The surface covered by this 90-residue minibinder was a largely aromatic patch formed by helices and strands, bordered by charged side chains and a short glycine-lysine loop. It belonged to an SRPBCC domain-containing protein from Bacteroidota. All structures and binding outcomes here were computed predictions, with no experiment behind them.

Target sequence: MADIRHKLTIKAAPAEVYHAITTQEGLSHWWCRNTVAKTETGFVNRFSFGKFVIEMKIMQLAPTQKVVWECLAATEEWIGTKVTFDLEDKDGNTVLRFGHTGWETQTDLFAVCSFDWAMFLRSLKLLCETGEGEPQ

Starting binder: MNAVALLLRMLDRVPEKEVAARFKAAIRRFAGEGYSPRDALDRGYAEVQALHPFKAGRIADRLADRKEELKRAFGEYSDEDFDIVFDVLN

This is the structural model for those sequences.
């Protein structure tokens, strides 16, 4: 088992970060341009990168604190993994602890995705701090 | 003139230079192994998507968004060549 993990500070309140990572408007402006999403536990968000489609079931929503997804469809190595966002309020800013957990082994794709997640999290930080992200 | 040559030229026009270069190399390799144009494109796209699914997808979306511009720019290629390329990518 291997986990991708990142930690960053976002100069925005946890409520703003929570909105950006849970809503269709938010997700489509930092991660995936072609997003179908709903802020509802059990809903399956759908992210399309060309004909590559990711389906993420929302497993947990704790407003301003935590979001958990489980991957139902994507590349084979992603299926059954979880994506986690843990938000901590620090003096009006957000410390975000990100995880993409439950990989079977550390493959080349694991390494590529570790870098790609860092780039997407930078996009999230830009969206929340400036109003403009860099989605794919 | 075929779909392989067409996609190789289209890939010179995307900003994702490293992934586009890997895609071009894969397509050339499969074509050099004797696969048909469609099969070389399918295998090349599948290979690059397996390692770079986000950027491969972004490349496909950029090319689809610019389809009419690309048809004008590469008018020497047939409608069949374009159909093969976009069938592979979409």
């Amino acid at each position: 088992m291997a986990d991708i993990r990142h930690k960053l500070t976002i100069k925005a309140a946890p409520a703003e970060v929570y909105h950006a990572i849970t809503t269709q408007e938010g997700l489509s402006h930092w991660w995936c341009r072609n997003t179908v999403a709903k802020t509802e536990t059990g809903f399956v968000n759908r992210f399309s990168f060309g004909k590559f489609v990711i389906e993420m079931k929302i497993m947990q929503l704790a407003p301003t604190q935590k979001v958990v997804w489980e991957c139902l469809a994507a590349t084979e190595e992603w299926i059954g993994t979880k994506v986690t966002f843990d938000l901590e309020d620090k003096d009006g800013n957000t410390v975000l602890r990100f995880g993409h957990t439950g990989w079977e082994t550390q493959t080349d794709l694991f390494a590529v995705c570790s870098f790609d997640w860092a780039m997407f999290l930078r996009s999230l930080k830009l969206l929340c701090e400036t109003g403009e992200g860099e989605p794919q | 003139m075929n779909a392989v040559a067409l996609l190789l030229r289209m890939l010179d026009r995307v900003p994702e230079k490293e992934v586009a270069a890997r895609f071009k190399a894969a397509i050339r390799r499969f074509a050099g192994e004797g696969y048909s144009p469609r099969d070389a494109l399918d295998r090349g796209y599948a290979e690059v998507q397996a390692l770079h699914p986000f950027k491969a997808g972004r490349i496909a979306d950029r090319l689809a968004d610019r389809k009419e511009e690309l048809k004008r720019a590469f008018g020497e290629y047939s409608d069949e060549d374009f159909d093969i390329v976009f069938d592979v990518l979409n």

In the starting model, binder F54 sat among target W31, F49, I54, W78, D116 and F120. Binder L51 leaned on a target helix, while binder D61 and V88 hydrogen-bonded to the target loop at G50 and K51. Each variant was built on and compared with the best design so far, called the reference. All changes were in the binder.

L51F+F54Y+R58E was strongly disfavored by the calculation. No reliable complex emerged, leaving only the old contacts to reason from. Tyrosine added a hydroxyl where F54 had occupied a mostly nonpolar pocket, and phenylalanine added bulk where L51 had met target D108 and V112. Glutamate might have relieved the repulsion between binder R58 and target R33, but its individual effect could not be separated.

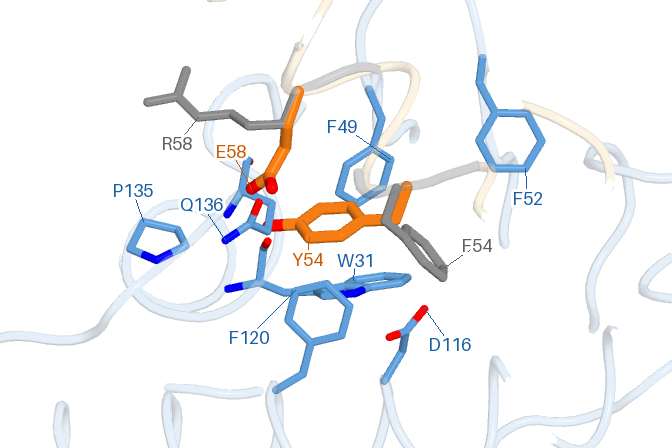
F54Y and R58E overlaid on the reference pose near target W31, F49 and Q136, with old side chains gray, new ones orange and target residues blue. Only one of the repeated predictions is pictured each time, with dashes for its possible hydrogen bonds; only those that persist from model to model count as bonds in the text.

L51F+P53I was much less likely to bind, by the model, and had no dependable docking position. Binder P53, at the start of helix 4, had rested against target F52. Proline suits the first turn of a helix, so replacing it may have disturbed the local backbone, although the larger residue at 51 was an equally plausible cause.

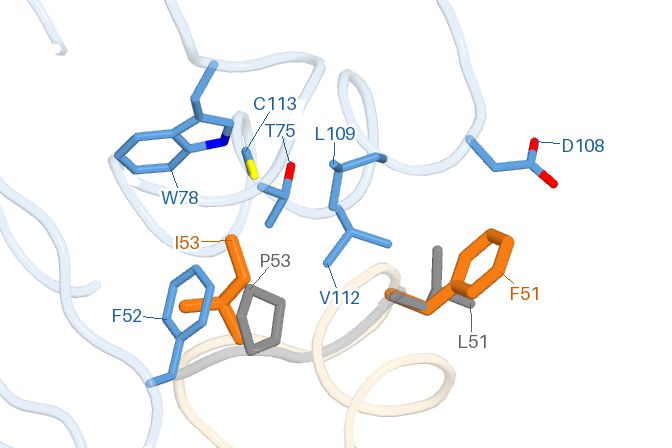
L51F and P53I beside target F52, W78, L109 and V112.

With Y45I+L51Q+L89V, predicted binding was sharply reduced. Binder Y45 had lain against target K51, which binder L89 only grazed. The variant removed that ring and put a polar amide in place of the leucine facing target V112. Either loss could have explained why the model found no convincing pose.

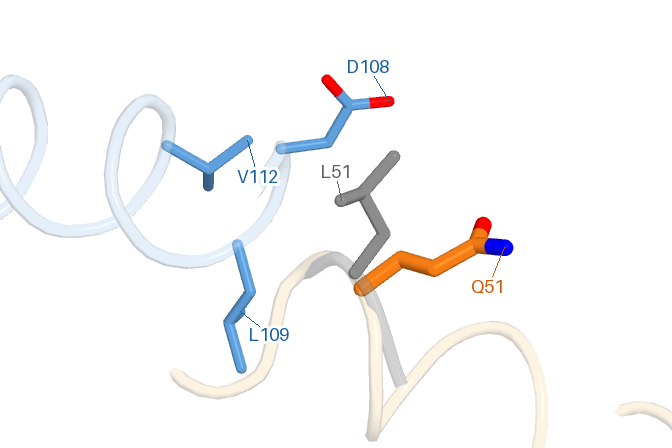
L51Q beside target D108, L109 and V112.

D42E+K55R+N90S was strongly favored by the calculation and became the reference. On helix 4, K55 had made no lasting contact, whereas arginine just reached target D116, M119 and Q136. Binder F54 also picked up target F52. Position 42 stayed off the interface, and position 90 brushed target K51 as before. These modest differences did not clearly explain so large a gain.

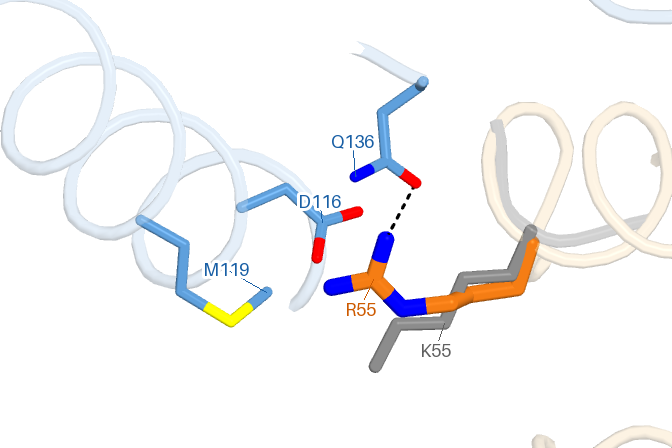
K55R near target D116, M119 and Q136.

A46E+Q49M left predicted binding essentially unchanged, so neither change was kept. On helix 3, Q49 had skimmed target K51 and F52, and methionine settled more firmly against the lysine. Position 46 had no stable contact in either form. The extra packing brought no evident net benefit.

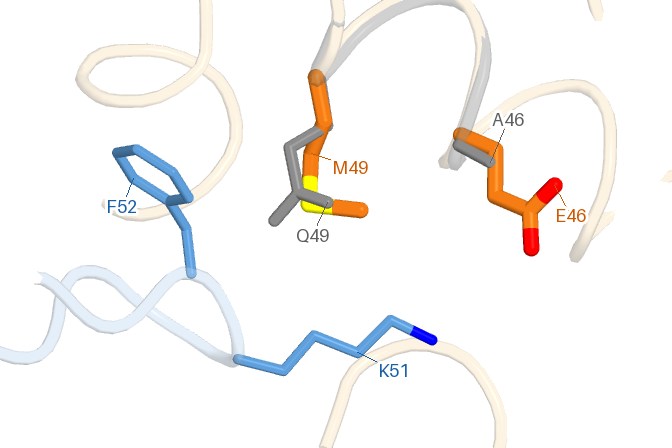
Q49M and A46E with target K51 and F52.

G44A was neither favored nor disfavored by the calculation, and the reference stood. Alanine generally stabilizes a helix better than glycine, but neither residue engaged the target from this spot on helix 3.

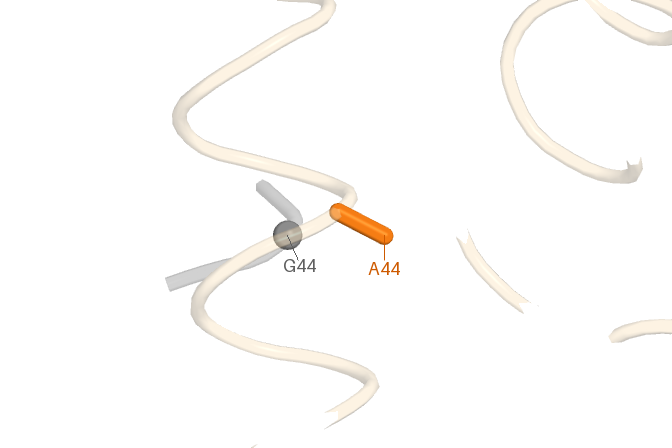
G44A, with no target residue close enough to be drawn.

N2D+Q49M+A56L was more likely to bind, by the model, and all three changes were carried forward. This time M49 lay against target F52, a reasonable partner for a flexible nonpolar side chain. Positions 2 and 56 made no persistent contacts, and binder L51 lost its packing against target V112. Since Q49M had also appeared in a neutral variant, it could not simply be given the credit.

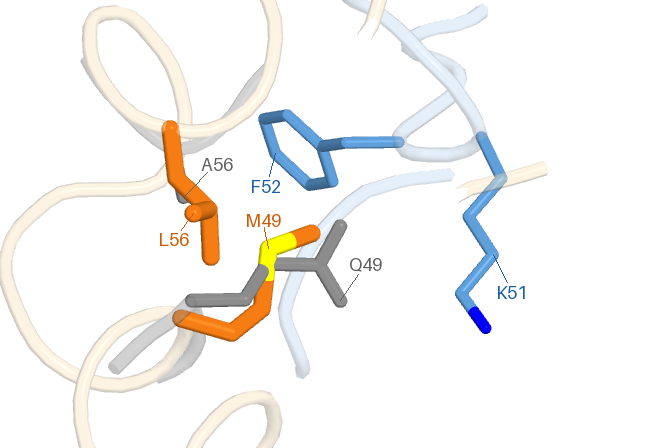
Q49M and A56L with target K51 and F52.

Predicted binding was greatly reduced by L51F+F54D+D61T, which gave no trustworthy complex. Binder F54 had been surrounded by target F49, F52, I54, W78 and F120, and burying an aspartate there would probably be costly. The variant also altered L51, by then against target D108 and L109, and removed the carboxylate that bonded to the backbone of target G50.

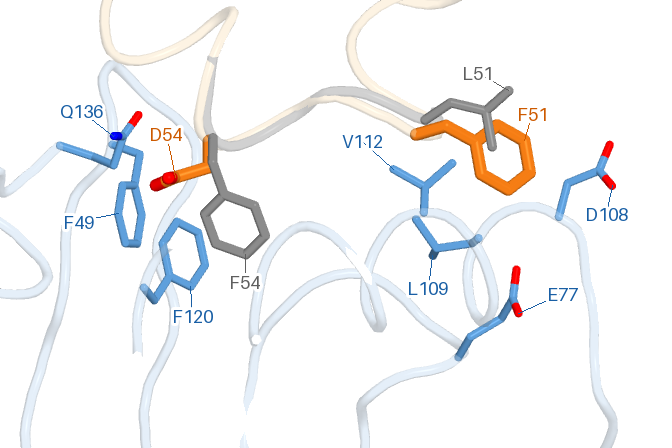
F54D and L51F overlaid on the reference pose near target F49, L109, V112 and F120.

L51A on its own was strongly disfavored by the calculation. Leucine at the end of helix 3 had covered target D108 and L109, whereas alanine made only glancing contact with target L109 and V112. This suggested that the site needed a nonpolar side chain with enough reach. Size alone was probably not the whole story, since every variant containing L51F had also fared badly, though always alongside other changes.

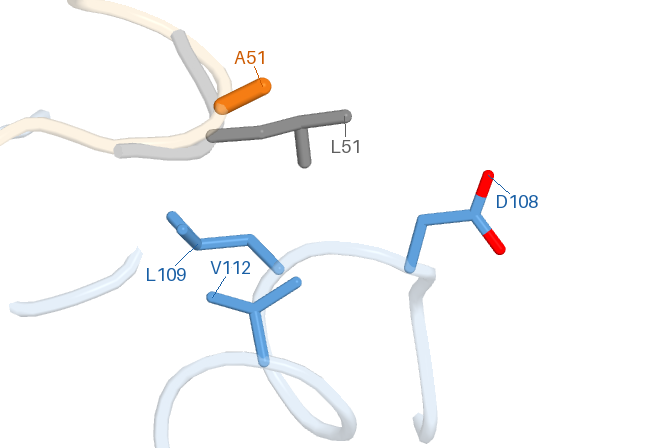
L51A facing target D108, L109 and V112.

D61N+A73E+S90N was less likely to bind, by the model. Asparagine at 61 lost the hydrogen bond to target G50 and only brushed that region. Binder D65 gained a salt bridge with target R33 as binder R58 stopped packing there, but this apparently did not compensate. Contacts at positions 73 and 90 were no different, making the lost hydrogen bond the likeliest explanation.

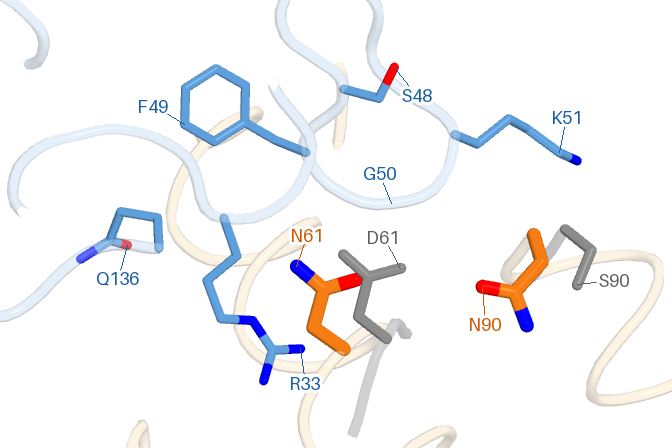
D61N and S90N near target R33, G50, K51 and Q136.

F54M improved predicted binding and joined the reference. Methionine kept the contacts with target F49, F52, I54, W78 and F120 and also reached target W31, while binder H52 regained its packing against target V112. The pocket evidently did not require a ring. A flexible, sulfur-containing chain may have followed its aromatic walls more closely than rigid phenylalanine did.

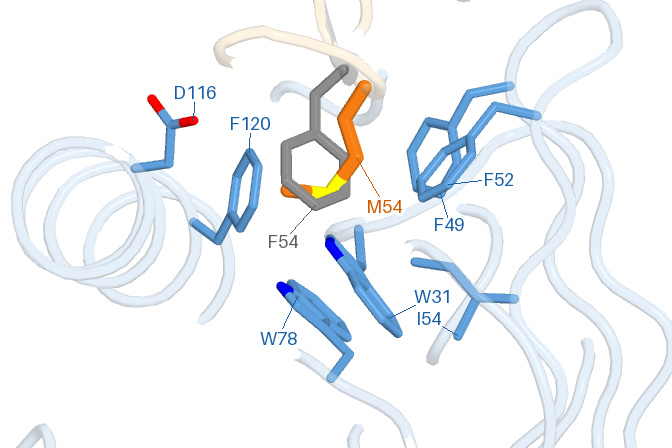
F54M among target W31, F49, F52, I54, W78 and F120.

D61R made the design far less likely to bind, by the model, and no reliable pose remained. Aspartate had offered a short hydrogen-bond acceptor to the backbone of target G50. Arginine, a long, positively charged donor, presumably could not fill that role, and it may also have been repelled by target R33.

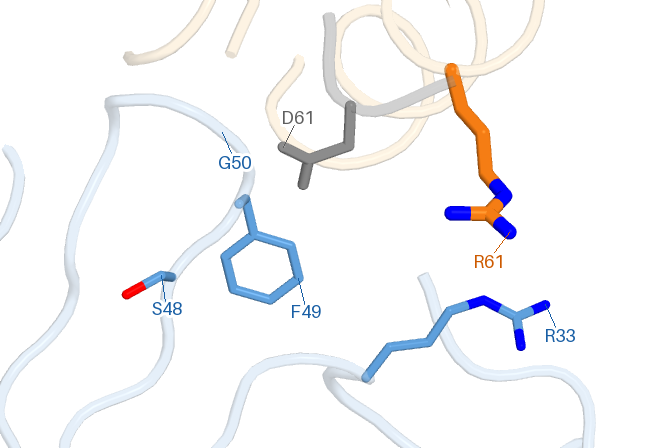
D61R beside target R33, S48, F49 and G50.

The calculation disfavored P53F+R55F+S90R. Binder F53 spread beyond target F52 to T75, W78 and L109, but binder M54 lost target F52 and I54, as though its larger neighbor had displaced it. At 55, phenylalanine exchanged a salt bridge with target D116 and a hydrogen bond to target Q136 for packing along target D116, M119 and F120. Binder R90 remained peripheral. The added contacts, including a salt bridge from binder D65 to target R33, may not have made up for a poorer fit in the pocket.

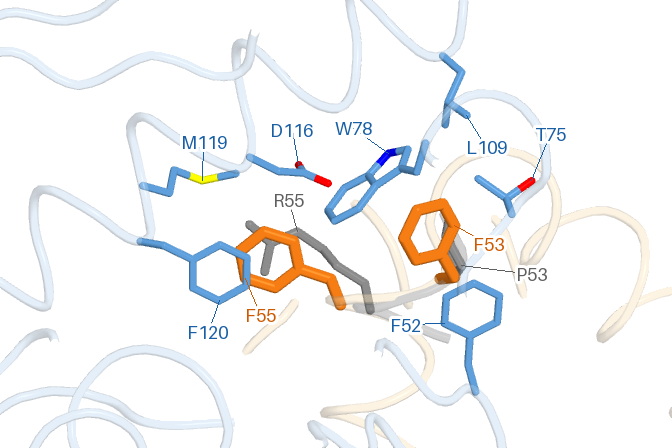
P53F and R55F with target F52, W78, L109, D116 and M119.

Predicted binding was improved with M49Q+R55L, which became the reference. Leucine lay against target D116 and M119, giving up arginine's polar bonds, and the restored Q49 only lightly touched target K51 and F52. Binder R58 also moved clear of the like-charged target R33. Compact nonpolar packing or reduced repulsion could have helped. The salt bridge at 55 was apparently dispensable, so its loss alone was unlikely to explain the preceding result.

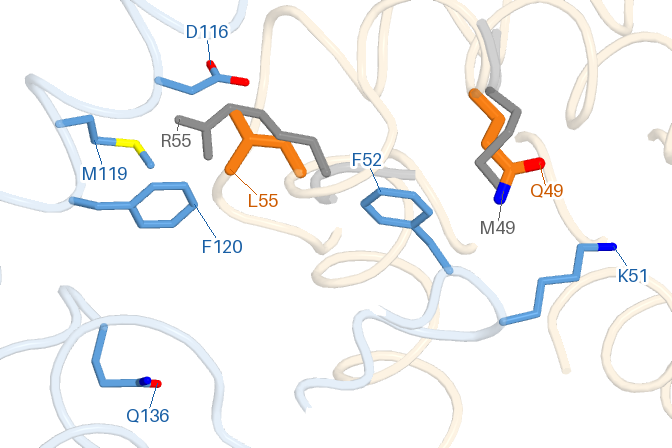
R55L and M49Q with target K51, F52, D116 and M119.

Y45M+Q49D was heavily disfavored by the calculation, which could not place the binder with confidence. Tyrosine had offered a broad face to target K51. Aspartate at 49 might have seemed a good partner for that lysine, but it also brought a charge near target F52 and is a poor helix former. Both variants that replaced Y45 fared badly, though neither isolated it.

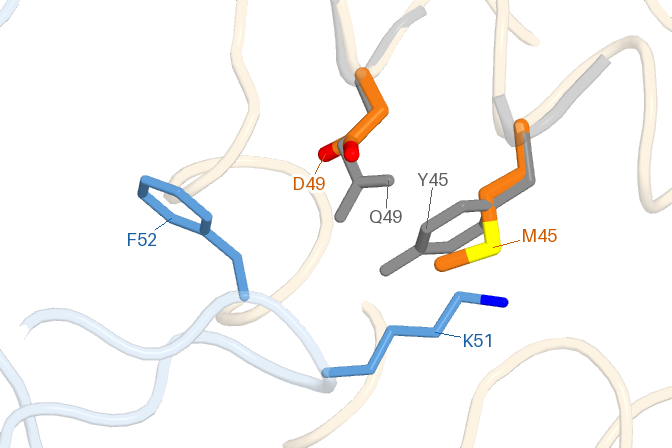
Q49D and Y45M overlaid on the reference pose beside target K51 and F52.

G57K greatly reduced predicted binding and left no credible complex. Binder G57 had formed a backbone-to-backbone hydrogen bond with target G50, bringing helix 4 very close to the loop. There was probably no room for a lysine side chain at that distance.

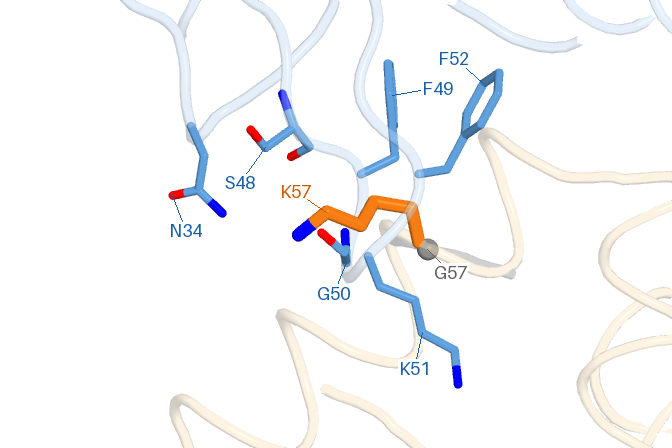
G57K overlaid on the reference pose near target S48, F49, G50 and K51.

M54F+L55K+V88I was much less likely to bind, by the model. Phenylalanine still occupied the pocket and touched target D116, but missed target W31, and binder H52 lost target V112. Lysine at 55 gave up the packing against target D116 and M119, while binder R58 returned to the vicinity of target R33. Binder I88 kept the backbone bond to target K51, so the two reversions looked the more likely cause.

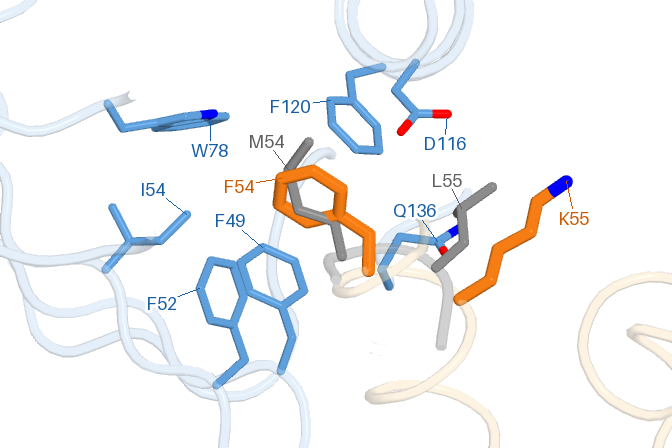
M54F and L55K among target F49, F52, W78, D116, F120 and Q136.

The best design overall was therefore the one produced by M49Q+R55L. Relative to the start it carried N2D+D42E+F54M+K55L+A56L+N90S, and it was far more likely to bind, by the model, with a confidently predicted interface.

Final binder: MDAVALLLRMLDRVPEKEVAARFKAAIRRFAGEGYSPRDALERGYAEVQALHPMLLGRIADRLADRKEELKRAFGEYSDEDFDIVFDVLS

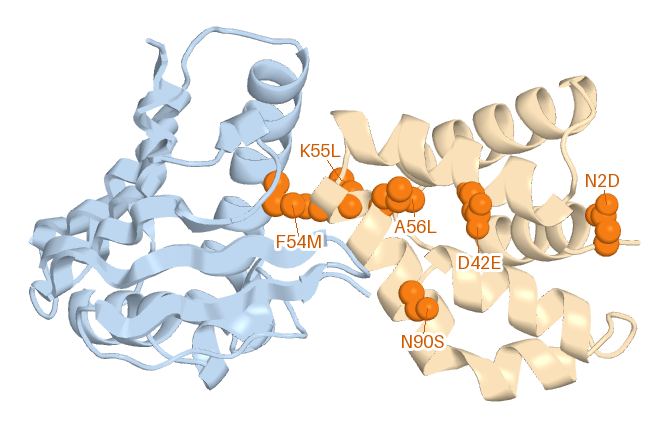
The whole final complex, with the target pale blue, the binder pale orange and side chains that differ from the start as orange spheres.

Taken together, the predictions favored a binder with medium-sized nonpolar side chains at the center: methionine at 54 in the aromatic pocket, leucine at 51 against target D108 and L109, and, less firmly established, leucine at 55 against target D116 and M119. They also favored a close approach to target G50, with glycine at 57 and aspartate at 61. Around this core, binder Y45 and the backbone of V88 held target K51, binder H52 and P53 met target V112 and F52 respectively, and binder R58 bonded to target E134 and the backbone of target W31. The clearest things to avoid were shrinking 51 and putting long, positive side chains at 57 or 61. Variants with several changes also argued, less directly, against polar groups at 54, aromatic bulk at 51 or 53, and losing the ring at 45.